Designing a minibinder against xanthine dehydrogenase subunit M

A surface that mixes exposed backbone, hydrophobic side chains and charges poses a chemical problem: a binder must cover the greasy parts without stranding polar groups away from water. The site considered here was such a surface, on xanthine dehydrogenase family protein subunit M from Streptomycetaceae.

Target sequence: MRSFTYERATDPAQAVALLGHHPSARFLGGGTNLVDLMKLGVETPGHLVDIARLPLDRVEESADGGLLIGATVRNSDLAADPAVRTRFPVLSQALLAGASGQLRNSATTGGNLLQRTRCPYFQDITKPCNKRRPGSGCPAREGAHRDLAVLGHSESCVATHPSDMAVALAALGADVLLLGPDGERTVPLTGFHRLPGDAPEKDTVLLPGELVTGVRLPASAAGLPSAYRKARDRASYAFALASAAVVLDVRDGVVRDVRLAFGGLAHKPWRATTAEAALRGGPATAAAFGHAVETELAAARPLRDNGFKVPMARNLAVRLLTELADPDASALDHTDPRRGDR

The starting binder, a helical protein of 91 residues: GMSKFEKTKEKAKKFFKKNKNEENLKTVEKADSFFELQIAALMMMGHLIDNAKKYKKEKDKEEDKKKIIKVYKLVDPKEEAEFLEKKLLKH

On the target, an N-terminal loop (M1 to F4) led into a strand bearing Y6 and R8. F4, Y6 and L28 offered hydrophobic surface, R8 and R53 offered positive charge, and a helix presented V35, K39 and L40. The binder laid helix 3 across the hydrophobic patch and met target K39 mainly with helices 4 and 5.

All structures and binding effects here were computed, and experiments might show something different. Each mutant was made from and compared with the template, meaning the best design up to that point. Mutations always refer to the binder.

1. Had K30Y+E36Y been adopted, the target would have been held far more weakly, by prediction. In the template, binder K30 on helix 2 made a backbone hydrogen bond to target R8, while E36 on helix 3 formed salt bridges with target R8 and R53. The mutant could not be placed reliably, so its contacts were unknown. Aromatic rings may have crowded the arginines, but neither mutation could be blamed individually.

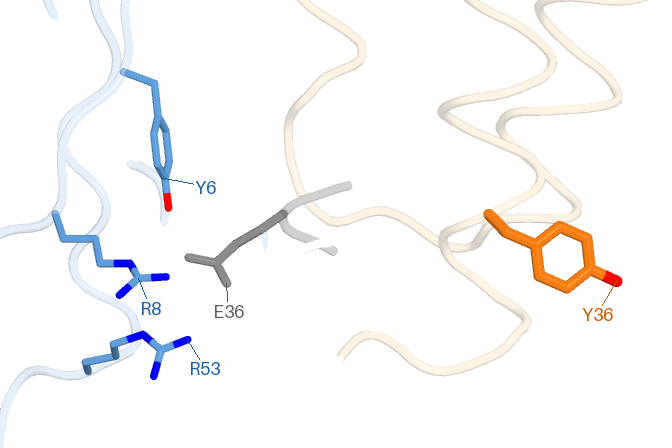
E36Y laid onto the template's pose near target Y6, R8 and R53, with the old side chain gray, the new one orange and target residues blue. These views use one predicted model apiece and draw its polar contacts as dashes; a bond that most other predictions lack is treated as absent in the text.

2. The K30M mutant's predicted affinity for the target was roughly maintained. The binder shifted, yet M30 kept the backbone hydrogen bond to target R8. A bond made through the main chain can survive a change of side chain, and the lysine's charge appeared to add little. The template kept K30.

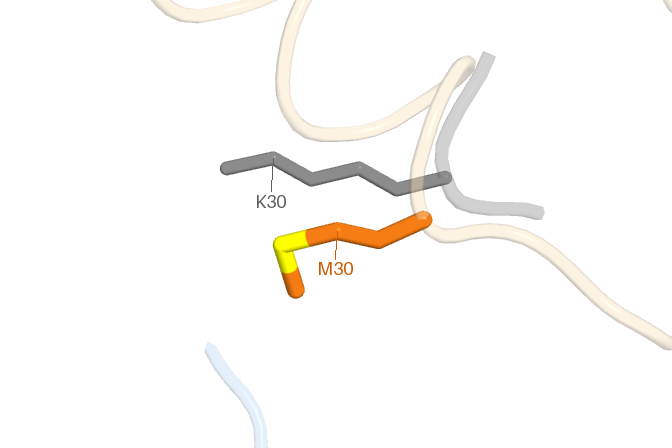
K30M, with no target residue near enough to be drawn.

3. For Y72Q, computed affinity stayed near that of the template, which was left unchanged. Y72 on binder helix 4 had rested against target K39, whereas glutamine found no lasting partner. The pose moved, and binder F35 lost its packing against target V35. Neither contact seemed essential in this setting.

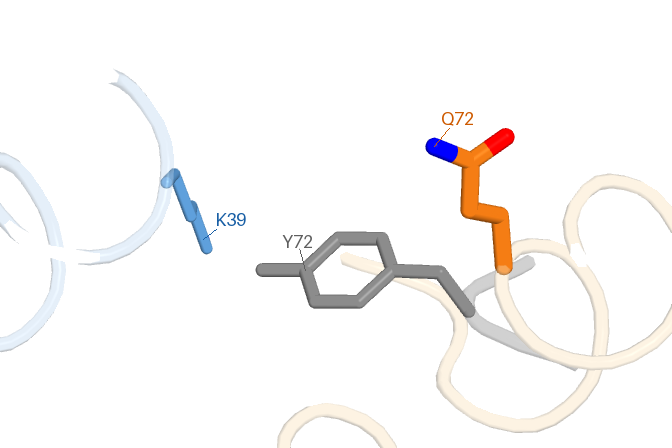
Y72Q beside target K39.

4. With A31W+E36W in place, the target was expected to be held much more weakly. Binder A31, in a loop, had only grazed target R8, while E36 had paired with target R8 and R53. No dependable bound structure emerged. As with the first mutant, excess bulk near the arginines was a plausible cause, although the mutations were not separated. Both were discarded.

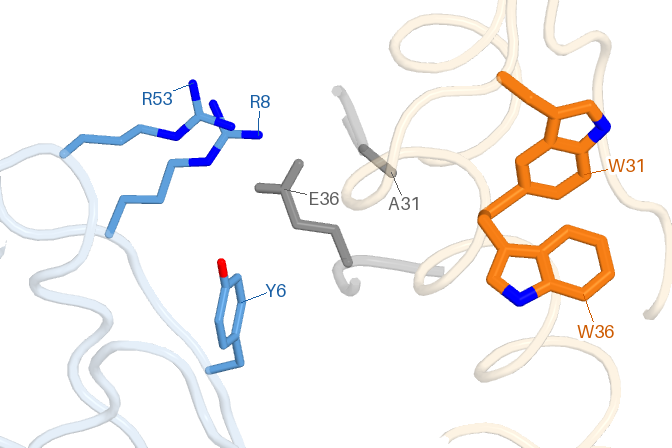
A31W+E36W laid onto the template's pose, with target Y6, R8 and R53.

5. The H91N mutant's modelled affinity was essentially unchanged. The binder's terminal histidine had lain against target I125, and asparagine made no consistent contact. Chain ends are often mobile, which may explain why this interaction was worth so little. H91 stayed.

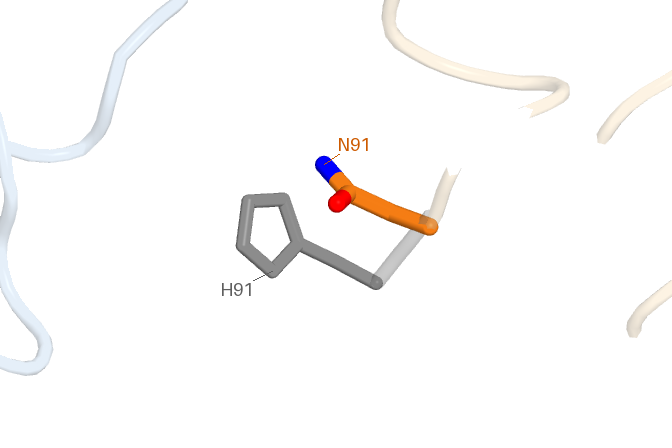
H91N, with the old binder laid onto the new pose and no target residue close enough to show.

6. For G46W, predicted affinity diminished relative to the template. G46 on binder helix 3 had sat just within reach of target M1, R2 and S3, and the mutant's placement was uncertain. Glycine lets a helix approach another chain closely, so a large indole may have obstructed that approach. The glycine was kept.

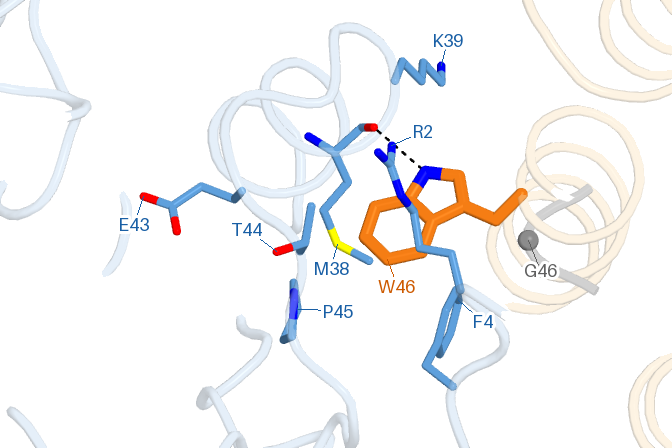
G46W among target residues including R2, F4, M38 and K39.

7. Had A31D been adopted, the modelled hold on the target would have been far weaker. The loop alanine had brushed target R8, so an acid might have seemed a natural partner, but the mutant had no trustworthy pose to explain the result. Aspartate perhaps disturbed the loop or was costly to strip of water. A nearby opposite charge was no guarantee of a gain, and A31 remained.

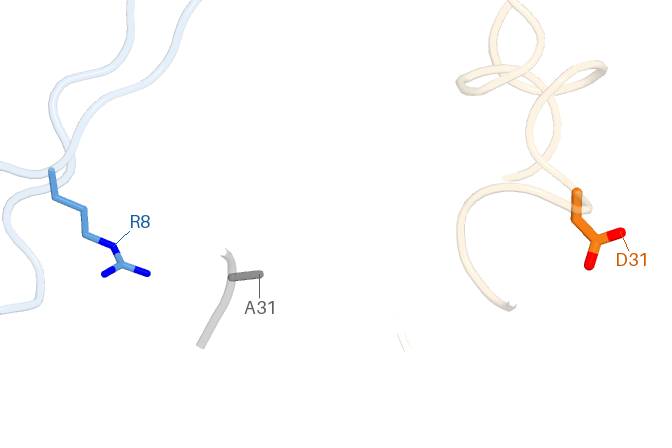
A31D laid onto the template's pose beside target R8.

8. The G46Y+L84F mutant's computed affinity decreased. Binder Y46 packed against target M1 through F4 and hydrogen-bonded to the backbone of target M38, while F84 on helix 5 touched target K39 as leucine had. Elsewhere, binder E23 gained contact with target T5 and binder F35 lost target V35. A busier interface was thus not necessarily a better one. The result fitted a preference for glycine at 46, though L84F could have contributed, and neither mutation was kept.

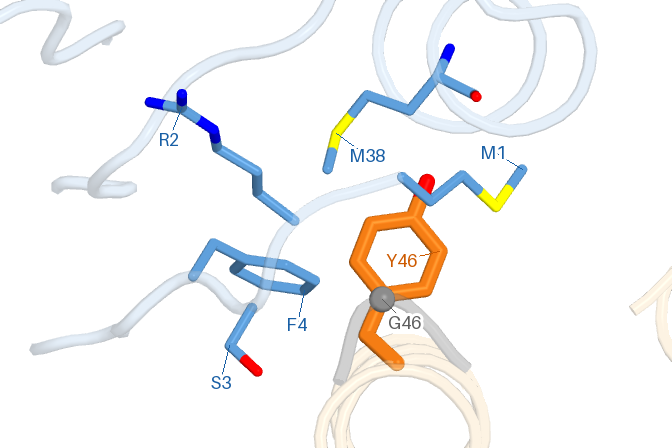
G46Y with target M1, R2, S3, F4 and M38.

9. For L74M+D76Y, predicted affinity improved greatly over the template. Position 74 on binder helix 4 had no stable contact before or after. In the following loop, D76 had also been unengaged, but Y76 packed against target K39. Lysine carries its charge at the end of a hydrocarbon stalk, which an aromatic ring can cover. Binder G46 also gained a hydrogen bond between its backbone and that of target S3, while binder I39 and L42 lost contact with target L28 and V35, respectively. The tyrosine offered the more visible explanation, but its share was not isolated. Both mutations entered the template.

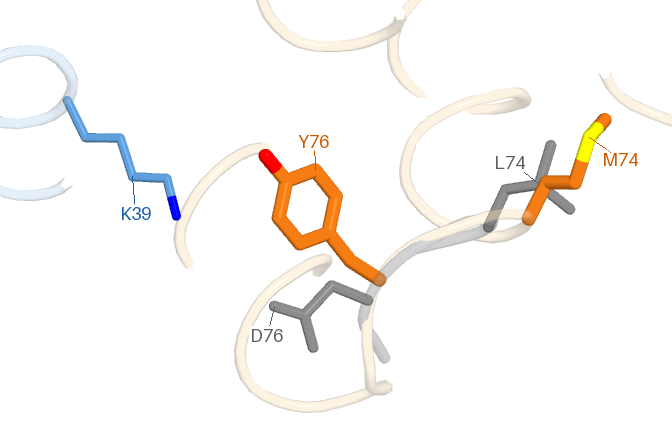
L74M+D76Y with target K39.

10. With Y72L in place, the target was predicted to be held more tightly. In the new template, binder Y72 no longer touched the target consistently, and neither did leucine. The only contact change was that binder L42 left target K39, which did not explain the gain. Leucine favors helices and may have settled helix 4 better. Y72L was carried forward.

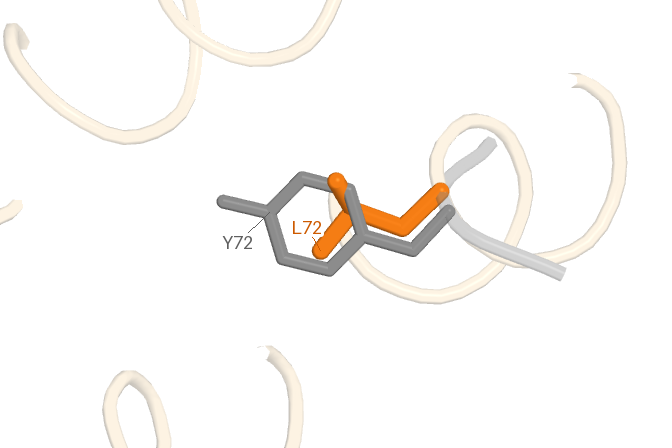
Y72L, with no target residue within drawing distance.

11. The T27S mutant's expected affinity decreased. T27 on binder helix 2 had packed against target Y6. Serine instead made a backbone hydrogen bond to target R8, and binder I39 regained target L28. Serine lacks threonine's methyl group, and the new contacts apparently did not repay the lost packing on the tyrosine. T27 was retained.

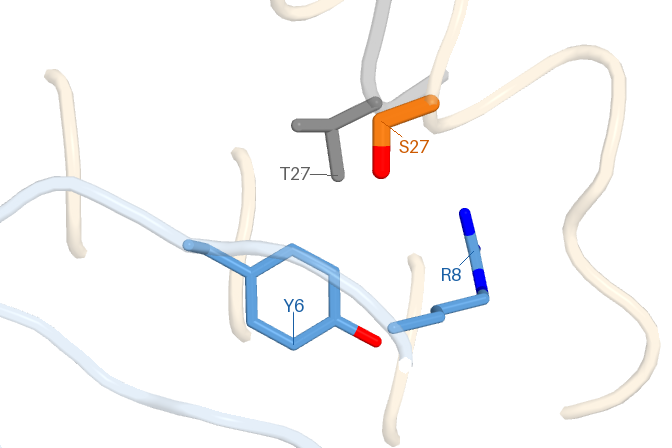
T27S with target Y6 and R8.

12. For I39M+M43V, modelled affinity fell far below the template's. On binder helix 3, I39 had contacted target Y6, and the longer methionine reached target F4 and L28 as well. V43 still met target F4, as M43 had. However, binder L42 lost target M1, and the backbone bond between binder G46 and target S3 disappeared. Redistributing bulk along the helix may have disturbed its fit against the target's N-terminal loop. The pair was dropped, with individual effects unresolved.

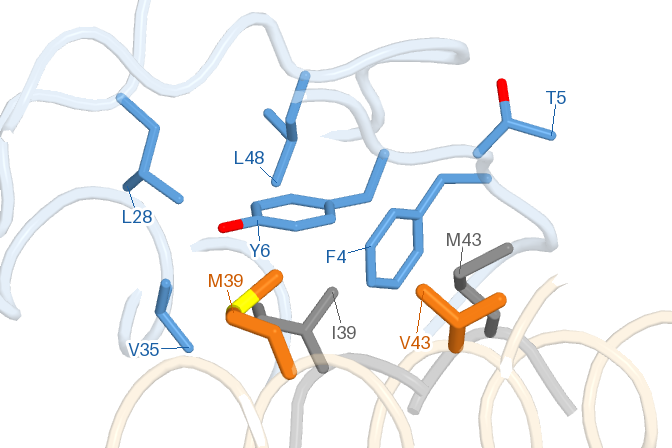
I39M+M43V with target residues including F4, Y6 and L28.

13. Adopting K67I was predicted to tighten the hold on the target. Neither residue at this position on binder helix 4 made a lasting target contact. Helix 2, however, became more engaged: binder E23 packed against target T5, and binder N24 and T27 hydrogen-bonded to the backbones of target F4 and Y6, respectively. Binder E36 no longer lay close to the like charge of target D50, although binder F35 lost target V35. The benefit was probably indirect, through a change in how the helices sat. K67I joined the template.

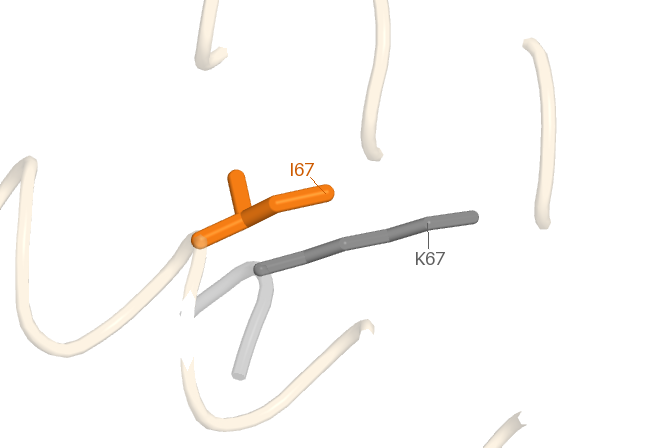
K67I, with no target residue close enough to appear.

14. The H47I mutant's predicted affinity was about the same as the template's. Histidine and isoleucine alike only skimmed target S3 from binder helix 3. A more hydrophobic side chain presumably found little to bury beside a small polar residue, and H47 stayed.

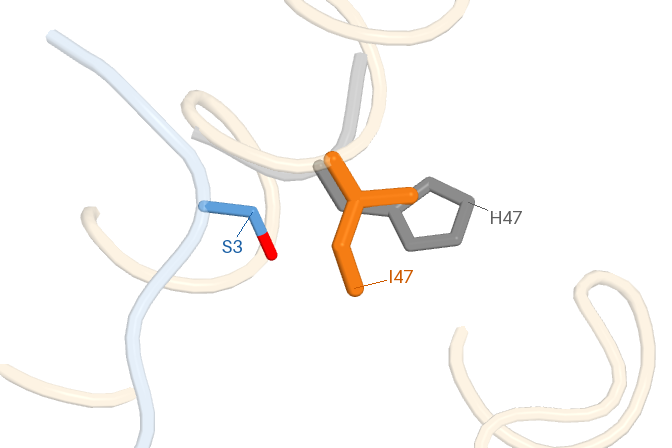
H47I beside target S3.

15. For G46M+Y76L, computed affinity diminished sharply against the template. Binder M46 packed against target M1 and F4 but gave up the backbone bond to target S3, and L76 scarcely reached target K39. Binder L42 lost target M1 and binder F83 lost target K39. New packing of binder M43 on target Y6 and a hydrogen bond from binder D50 to target S3 evidently did not compensate. Either crowding at 46 or removal of the ring at 76 could have done the damage, and both mutations were rejected.

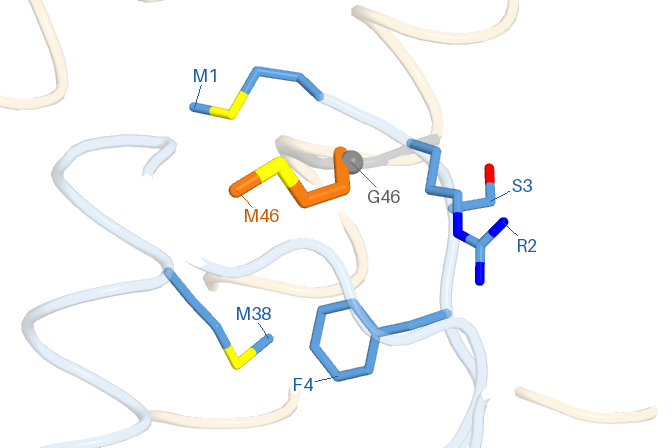
G46M with target M1, R2, S3, F4 and M38.

16. Had E36I been adopted, the target would have been held about equally tightly, by prediction. Binder E36 had packed against target Y6 and R8 and formed salt bridges with target R8 and R53. Isoleucine kept only the Y6 contact, and binder K30 lost its backbone bond to target R8. Exposed salt bridges often yield little net energy, because water already satisfies their partners. This suggested that the earlier aromatic mutants had suffered from something besides lost charge, though they were built on a different template. E36 was left in place.

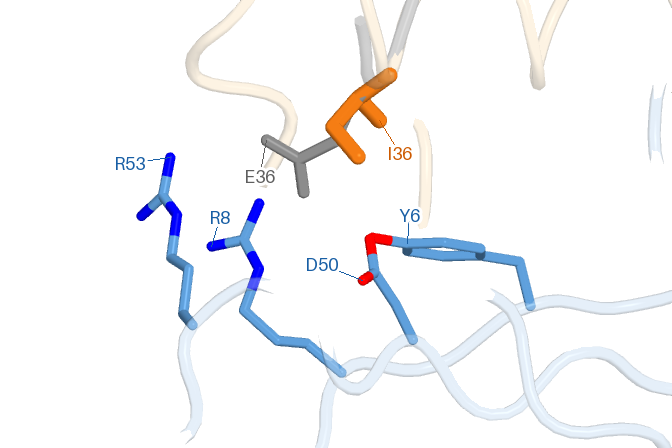
E36I with target Y6, R8, D50 and R53.

The best design overall carried K67I+Y72L+L74M+D76Y. It had a confidently modelled interface and was predicted to bind far better than the starting binder.

Final sequence: GMSKFEKTKEKAKKFFKKNKNEENLKTVEKADSFFELQIAALMMMGHLIDNAKKYKKEKDKEEDKKIIIKVLKMVYPKEEAEFLEKKLLKH

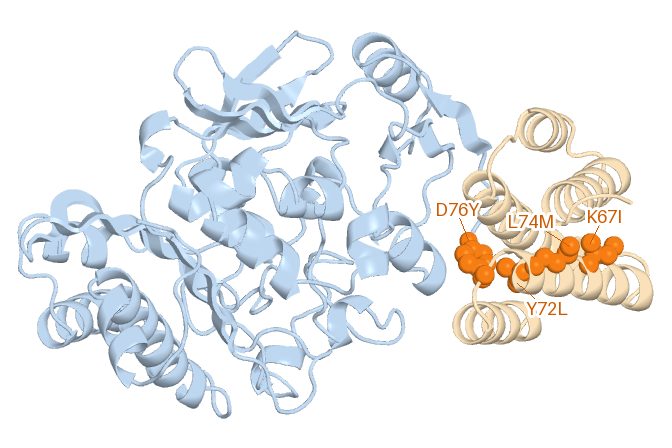
The final complex, with the target pale blue, the binder pale orange and the side chains that differ from the start as orange spheres.

The predictions favored a binder that reached the target's N-terminal backbone and covered the hydrophobic surface beside it. Binder N24, T27, G46 and D50 supplied hydrogen bonds to that backbone. Threonine was preferred to serine at 27, and every mutant with a large side chain at 46 fared worse. On helix 3, hydrophobic F35, I39, L42 and M43 together covered target F4, Y6 and L28. Their shape appeared to matter, since the conservative-looking I39M+M43V was costly.

Around target K39, the favored arrangement combined packing from binder Y76, F83 and L84 with a salt bridge from E80. The aromatic ring at 76 arrived together with M74, and the predictions also favored aliphatic residues at 67 and 72, outside direct contact. Near target R8 and R53, binder D32 and E36 provided complementary charge, although isoleucine was tolerated at 36. On this side, the predictions argued for keeping alanine at 31, and for avoiding both aspartate there and paired aromatic substitutions beside the arginines.